Side-chain swaps in a minibinder against a CheW domain-containing protein

A site assembled from strands, loops and a helix poses a mixed chemical problem. Its nonpolar side chains can be shielded from water, but any polar group buried along with them gives up hydrogen bonds to the solvent. Here an 82-residue helical minibinder meets such a site on a CheW domain-containing protein from Myxococcia. All structures and binding effects are computed, not measured.

Target sequence: MAELRNVIVFSIARSAGGGAARYALELRWVREVVSLGFITNVPTAPTAVSGVCNLHGTILPVLDVSGLLGEECGPPARQGDGALVIELEGLVVALRVDQVDHVASLHETGGAVIDGAGRTLTLLDPAKLIRRATELVIAAGAGEAPPS

Starting binder sequence: SLAEKFRRLFREALEARERGDRDRIGEIMREFIEEYEREVPNASQESKDIVKKLRKYIRKNDSLDLLILHFWVLGKALLALA

Backbone model:
Amino acid sequence: MAELRNVIVFSIARSAGGGAARYALELRWVREVVSLGFITNVPTAPTAVSGVCNLHGTILPVLDVSGLLGEECGPPARQGDGALVIELEGLVVALRVDQVDHVASLHETGGAVIDGAGRTLTLLDPAKLIRRATELVIAAGAGEAPPS
Amino acid sequence: SLAEKFRRLFREALEARERGDRDRIGEIMREFIEEYEREVPNASQESKDIVKKLRKYIRKNDSLDLLILHFWVLGKALLALA
């Protein structure tokens, strides 16, 4: 069954071998697309958890989509990087991506969307991305041993 | 130290998550906020904004995983700013 989805298309640089992988996220989750401001680093954070930023007076966690997808992480997130600000169940986070491409209405089938060239793009589930980030911080917190 | 207190409280929050006890997670987050405010009485505006956000999440969210994610990230940011 094919259904049109309004999506934002973005790119993540691939691990070794160069090039970029393209993904889609439904616009209904996206509050805005921003260029990240200053990022407060979080010491000992998993690589995919970049820190916090202040967006117009609102504090948001900044998550690196590349790391959440299991790609080899590039440089740490920095001011000026593109991000998708998403809201899920009243929570707002910034998803840092390597490049924001464009918005489109694309046909969905089997958890993917098909672009104008007939190529299949994975349609990402923001709940799964957040669950992955949560798993990483749980592992980080569980691995910190108190002094004996 | 504030860092050691956070480590202990975060582990308690993980235990509460395993039991599905979201009220307990909220209590733990409040305890950390109160300790932070005692130990850092002249916190920066950025720290105050983070505390306000944590209090909002205690009241609004029922998802245990989302609470844990935000507690860790924002709590660690507070420690870094202390």

At the start, the binder's fourth helix lies across the site, its third runs beside the target strand bearing Ile59, and its first meets the target's C-terminal helix and tail.

1. Histidine goes in place of Glu46, in the binder's third helix, and predicted affinity for the target increases. Both side chains hydrogen-bond to target Thr40, so that bond alone does not explain the gain. Elsewhere, binder Leu74 now reaches target Ile59 while binder Asn61 leaves target Leu91, which suggests a small shift in seating. His46 is carried forward.

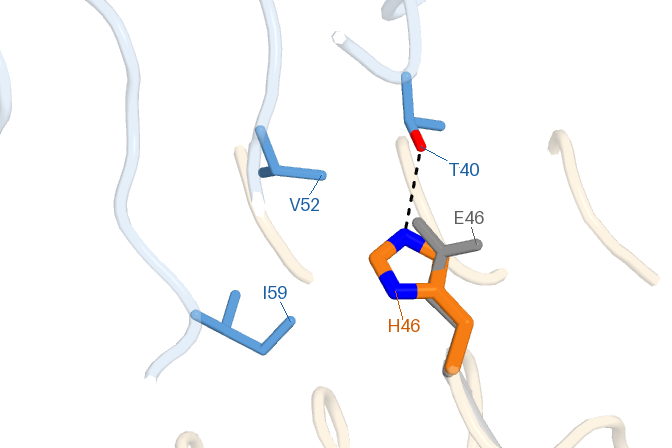
Histidine (orange) in place of Glu46 (gray), with target Thr40, Val52 and Ile59 (blue). Here and below, any dashes link polar atoms that lie close in one sampled model; the description keeps to bonds found in a majority of the models.

2. If asparagine is put in place of Arg7 and leucine in place of Lys76, binding is predicted to be severely impaired. In the best design so far, Arg7 rests against target Glu144, while Lys76 forms a salt bridge with that glutamate and touches target Val42. The variant cannot be placed reliably on the target. Both swaps remove positive charge near an acidic residue, but their effects cannot be separated, and neither is kept.

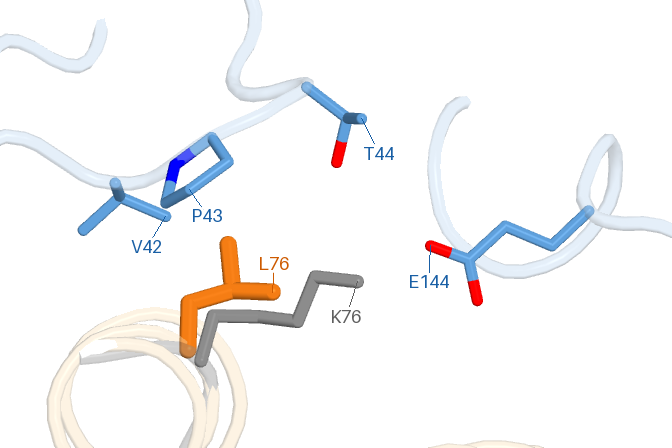
Leucine in place of Lys76, overlaid on the earlier design's pose, with target Val42 and Glu144.

3. According to the model, isoleucine in place of Lys53 probably leaves recognition of the target intact. The lysine, in the third helix, lies against target Ile59 and hydrogen-bonds to its backbone. Isoleucine keeps only the nonpolar contact, and binder Leu74 loses touch with the same target residue. These losses appear to be cheap or offset, and Lys53 stays.

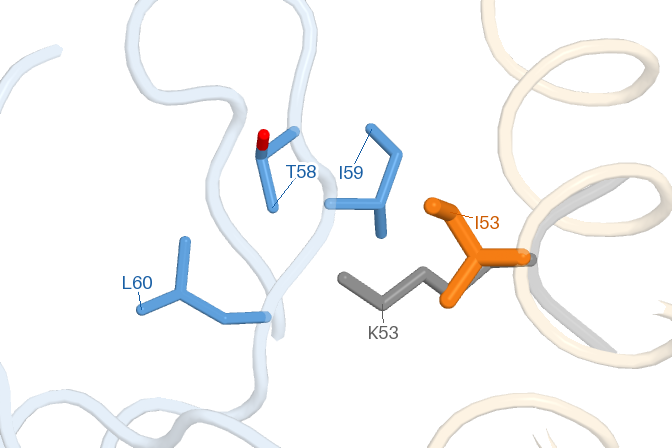
Isoleucine in place of Lys53, with target Thr58, Ile59 and Leu60.

4. Binding is evaluated for tryptophan in place of Arg17 with aspartate in place of Trp72, a pair predicted to hurt it badly. Arg17, in the first helix, ordinarily touches target Ile138. Trp72, in the fourth, spans target Val42, Ala45 and Pro46 in a loop and target Val137 and Ala140 in the helix. No dependable bound structure emerges for the variant. A small, charged aspartate seems ill suited to that nonpolar surface, although Trp17 may contribute. Both swaps are dropped.

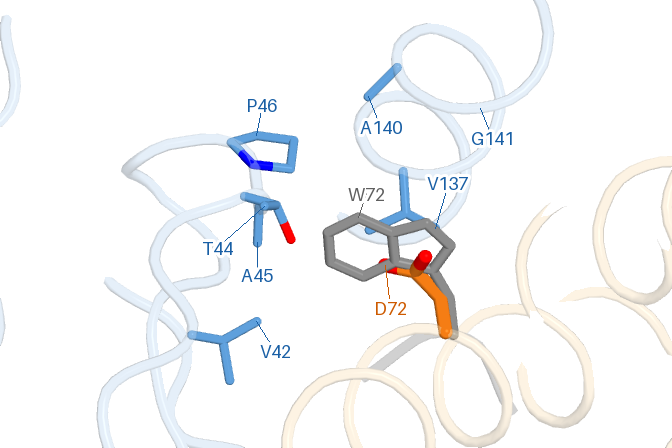
Aspartate in place of Trp72, with target Val42, Ala45, Pro46, Val137 and Ala140.

5. The variant with methionine in place of Leu69 and aspartate in place of Trp72, set against the best design so far, is a far weaker binder in the prediction. Leu69 normally covers Ile130, Ala133 and Val137 on the target helix, while the variant's position is too uncertain to assign contacts. Asp72 is common to this round and the previous one, which makes it the likelier cause, though it is not tested alone. Leu69 and Trp72 remain.

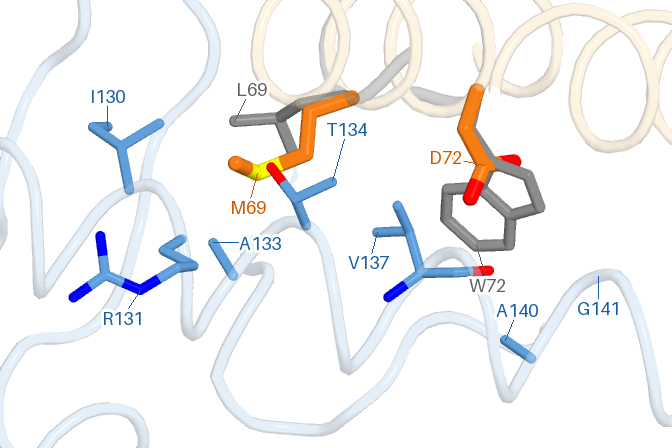
Methionine in place of Leu69 and aspartate in place of Trp72, overlaid on the earlier design's pose, with target Ile130, Ala133, Val137 and Ala140.

6. With histidine in place of Arg11 and tyrosine in place of Asp62, the complex is expected to form about as readily. Arg11 only grazes the target, whereas His11 hydrogen-bonds to the backbone of target Gly141 and meets target Ala142 and Ala145. In the binder's loop, Tyr62 keeps the aspartate's contact with target Leu91 and adds target Glu89 and Gly90, but binder Lys60 loses its bond to that glycine's backbone. Added contacts need not bring a net gain, and the pair is set aside.

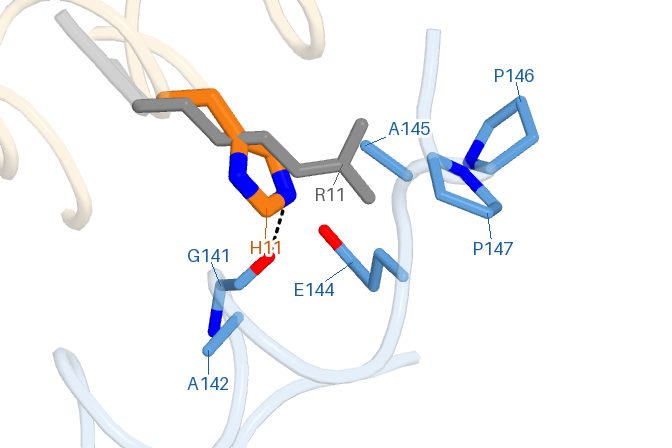
Histidine in place of Arg11, with target Gly141, Ala142, Glu144 and Ala145.

7. Serine goes in place of Lys53 and methionine in place of Leu81, and computed affinity increases. Ser53 retains both the contact with target Ile59 and the hydrogen bond to its backbone, and binder Tyr57 now bonds to that backbone too. Near the end of the fourth helix, Met81 gives up the leucine's contact with target Thr40 and finds no lasting partner. The shorter serine may leave room for the tyrosine, but this round alone cannot divide the credit. Both swaps are carried forward.

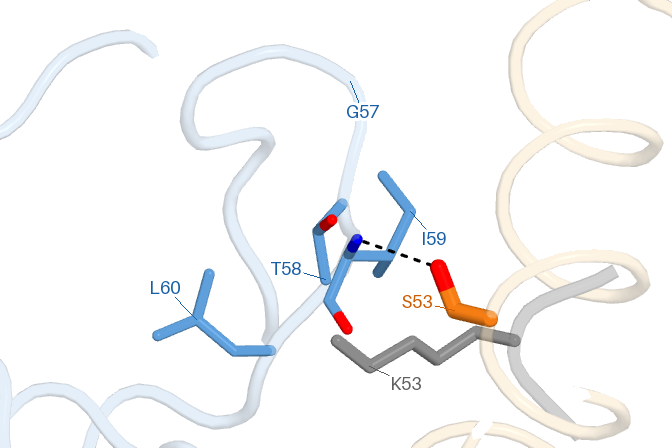
Serine in place of Lys53, with target Gly57, Thr58, Ile59 and Leu60.

8. If valine is introduced in place of both Leu74 and Ala77, the predicted result is a large impairment. Leu74, in the fourth helix, reaches target Val52, Ile59 and Pro61, whereas Val74 makes no persistent contact. Val77 keeps the alanine's contact with target Val52 and adds target Thr40. Binder Asp49 and Val73 also part from target Ile59 and Pro61, respectively. Lost reach, added bulk and valine's modest helix propensity could all contribute. Neither swap is kept.

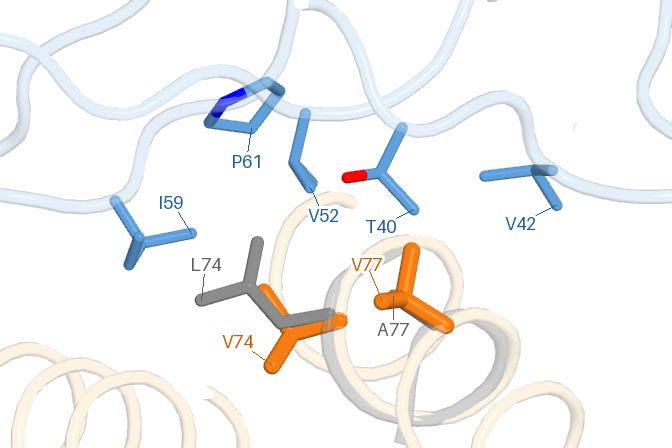
Valine in place of both Leu74 and Ala77, with target Thr40, Val52, Ile59 and Pro61.

9. In the model, lysine in place of Ser53 probably impairs recognition of the target. Lysine still touches target Ile59, but neither it nor binder Tyr57 now bonds to that residue's backbone. Because Met81 is unchanged, this reversal isolates position 53 and supports serine as a source of the gain in round 7. Ser53 stays.

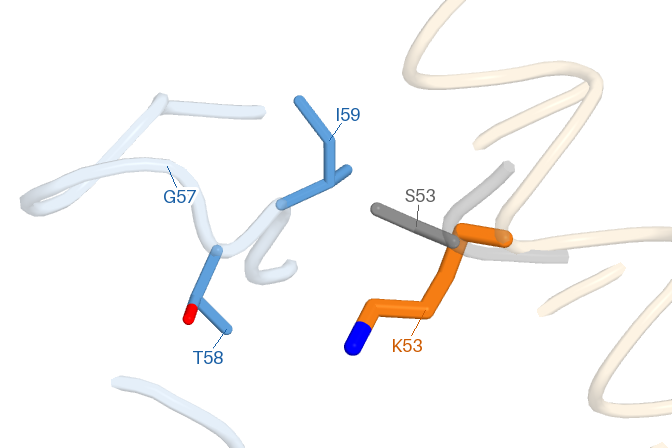
Lysine in place of Ser53, with target Gly57, Thr58 and Ile59.

10. Binding is computed for asparagine in place of Lys76, which neither helps nor hurts appreciably. Asparagine keeps the contact with target Val42 but loses the salt bridge to target Glu144, while binder Leu69 picks up target Ile130. The bridge thus seems dispensable, perhaps because water competes for its charges, and its loss alone is unlikely to explain round 2. Lys76 is retained.

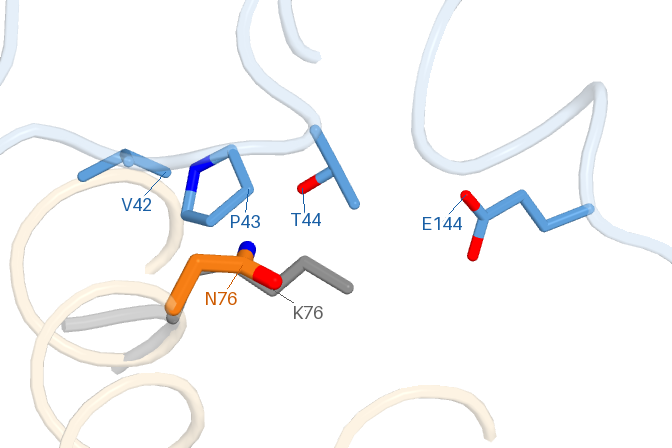
Asparagine in place of Lys76, with target Val42, Pro43, Thr44 and Glu144.

11. The variant with valine in place of Tyr57 and threonine in place of Asn61, compared with the best design so far, is predicted to be a stronger binder. Asn61, in the loop after the third helix, only brushes the target, whereas Thr61 hydrogen-bonds to the backbone of target Glu89 and rests on target Leu91. Threonine's hydroxyl and methyl groups plausibly suit this mixed surface. Val57 keeps target Leu91 but gives up the tyrosine's contact with target Val92 and its bond to target Ile59. Binder His70 also loses a bond to the backbone of target Val92. The gain belongs to the pair, and both swaps are carried forward.

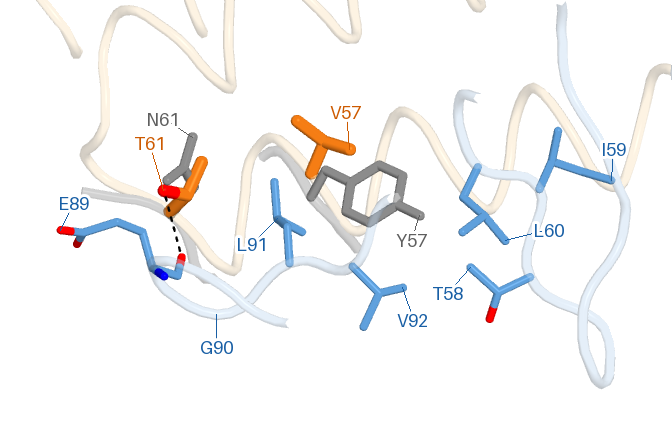
Valine in place of Tyr57 and threonine in place of Asn61, with target Ile59, Glu89, Leu91 and Val92.

12. With alanine in place of Leu66 and histidine in place of Leu74, the modelled complex forms less readily. Leu66, early in the fourth helix, touches target Glu89, Leu91 and Ile130, of which alanine keeps only Leu91. His74 keeps target Pro61 and trades target Val52 for target Ile59, bonding to its backbone. That bond may not repay the cost of setting a polar ring among nonpolar groups, although the shortened side chain at 66 could also matter. Both leucines stay.

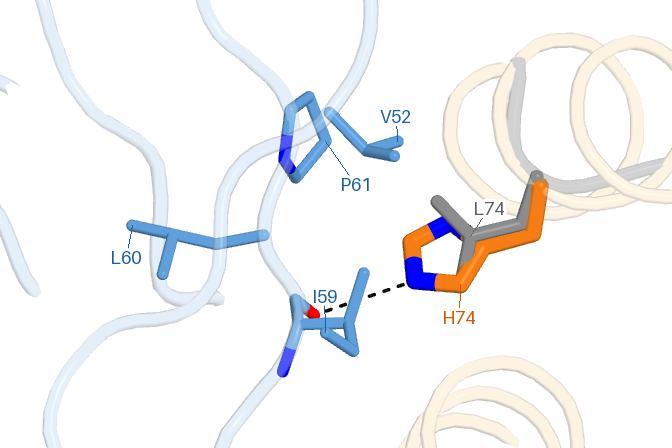
Histidine in place of Leu74, with target Val52, Ile59 and Pro61.

13. Glutamate goes in place of Lys60, and predicted affinity is roughly maintained. The lysine, at the end of the third helix, leans on target Leu91, while glutamate only skims target Glu89, Gly90 and Leu91. Tolerance of a charge reversal suggests that this position contributes little. The swap is not adopted.

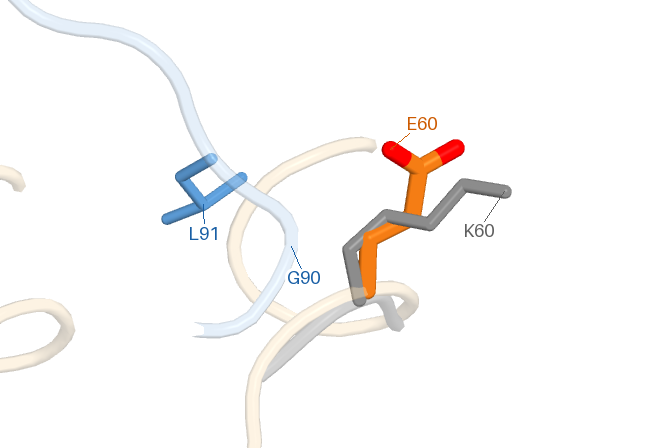
Glutamate in place of Lys60, with target Gly90 and Leu91.

14. If tryptophan is put in place of Ile50 and valine in place of Trp72, the computed verdict is impairment. Trp50, in the third helix, keeps the isoleucine's contact with target Ile59 and adds target Thr40 and Val52, while binder His46 loses its bond to that threonine. Val72 holds only target Val137 and no longer spans the gap from helix to loop. Nonpolar character without size may be insufficient at 72, though crowding by Trp50 is also possible. Neither swap is kept.

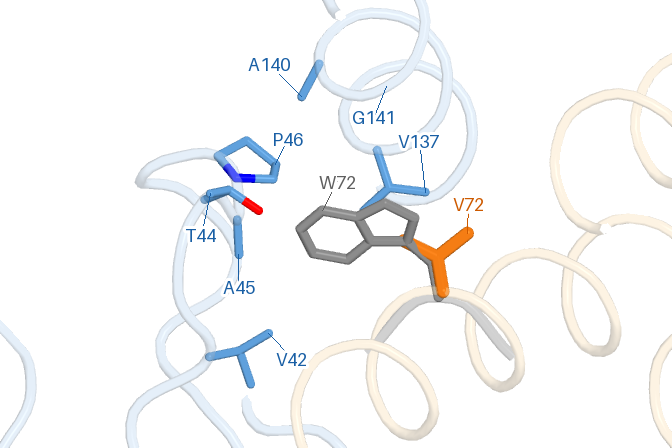
Valine in place of Trp72, with target Val42, Ala45, Pro46, Val137 and Ala140.

15. By the model's estimate, glycine in place of Val73 probably weakens recognition of the target. Val73, midway along the fourth helix, sits against target Val49 and Pro61, whereas glycine scarcely reaches the surface. Binder Ile68 and Leu69 also lose target Ile138 and Val137, respectively, and new contacts elsewhere evidently fail to compensate. Glycine probably leaves a cavity and may loosen the helix, so Val73 stays.

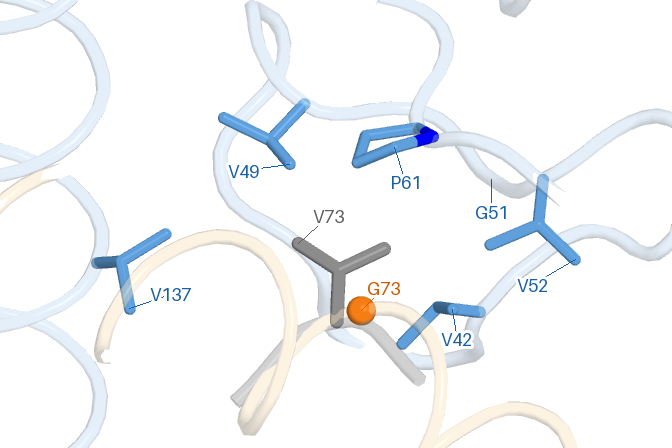
Glycine in place of Val73, with target Val42, Val49, Val52 and Pro61.

16. Binding is evaluated for leucine in place of Ser53, which is predicted to make little difference. Leucine touches target Ile59 but cannot make the serine's hydrogen bond, while binder Lys56 gains a contact with target Leu91. The contrast with round 9 may arise because serine's advantage depends on binder Tyr57, now replaced, or because leucine's packing offsets the lost bond. Ser53 is retained.

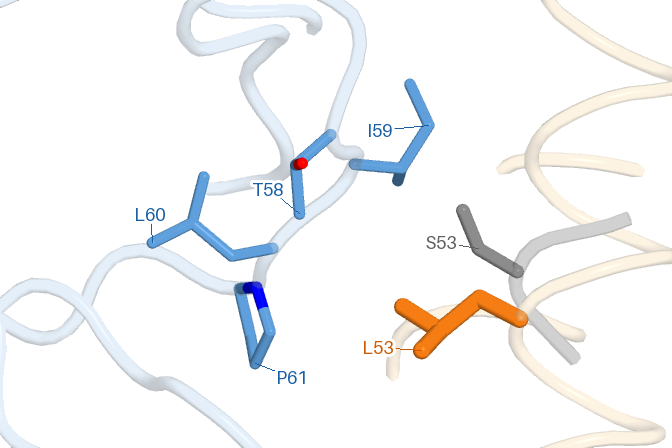
Leucine in place of Ser53, with target Thr58, Ile59, Leu60 and Pro61.

17. The variant with arginine in place of His46 and glycine in place of Leu66, set against the best design so far, is modelled as a roughly equivalent binder. Arg46 preserves the hydrogen bond to target Thr40. Gly66 loses nearly all the leucine's packing, but binder Asp62 gains a backbone-to-backbone bond with target Glu89. This tolerance points toward His74 as the larger problem in round 12, although compensation here cannot be excluded. Neither swap is adopted.

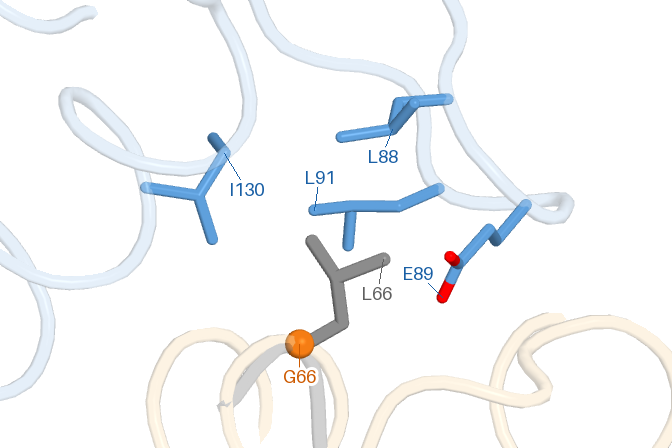
Glycine in place of Leu66, with target Leu88, Glu89, Leu91 and Ile130.

The best design overall is that of round 11, which differs from the start by His46, Ser53, Val57, Thr61 and Met81. It is predicted to bind far better than the starting design, and its interface is modelled with confidence.

Final binder sequence: SLAEKFRRLFREALEARERGDRDRIGEIMREFIEEYEREVPNASQHSKDIVKSLRKVIRKTDSLDLLILHFWVLGKALLAMA

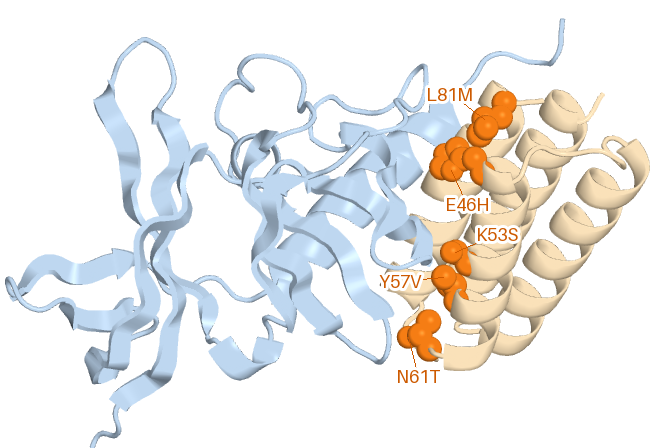
The final complex, with the target in pale blue, the binder in pale orange and the side chains that differ from the start as orange spheres.

For this target, the predictions favor a largely nonpolar face on the binder's fourth helix. It carries a broad aromatic ring at 72 to span the target's loop and helix, valine at 73 against target Val49 and Pro61, leucine at 74 reaching target Val52 and Pro61, and a small alanine at 77. Of these, only Val73 is tested alone, and the other preferences are inferred from paired swaps. Around this face, the predictions favor histidine at 46 beside target Thr40, serine at 53 beside target Ile59 (with leucine tolerated), and valine at 57 together with threonine at 61 beside target Glu89 and Leu91.

The positive charges at binder positions 60 and 76 each appear dispensable, and extra contacts from 11 and 62 bring no predicted gain. The changes to avoid are those that shrink the central nonpolar side chains at 72 to 74 or replace them with polar or charged groups.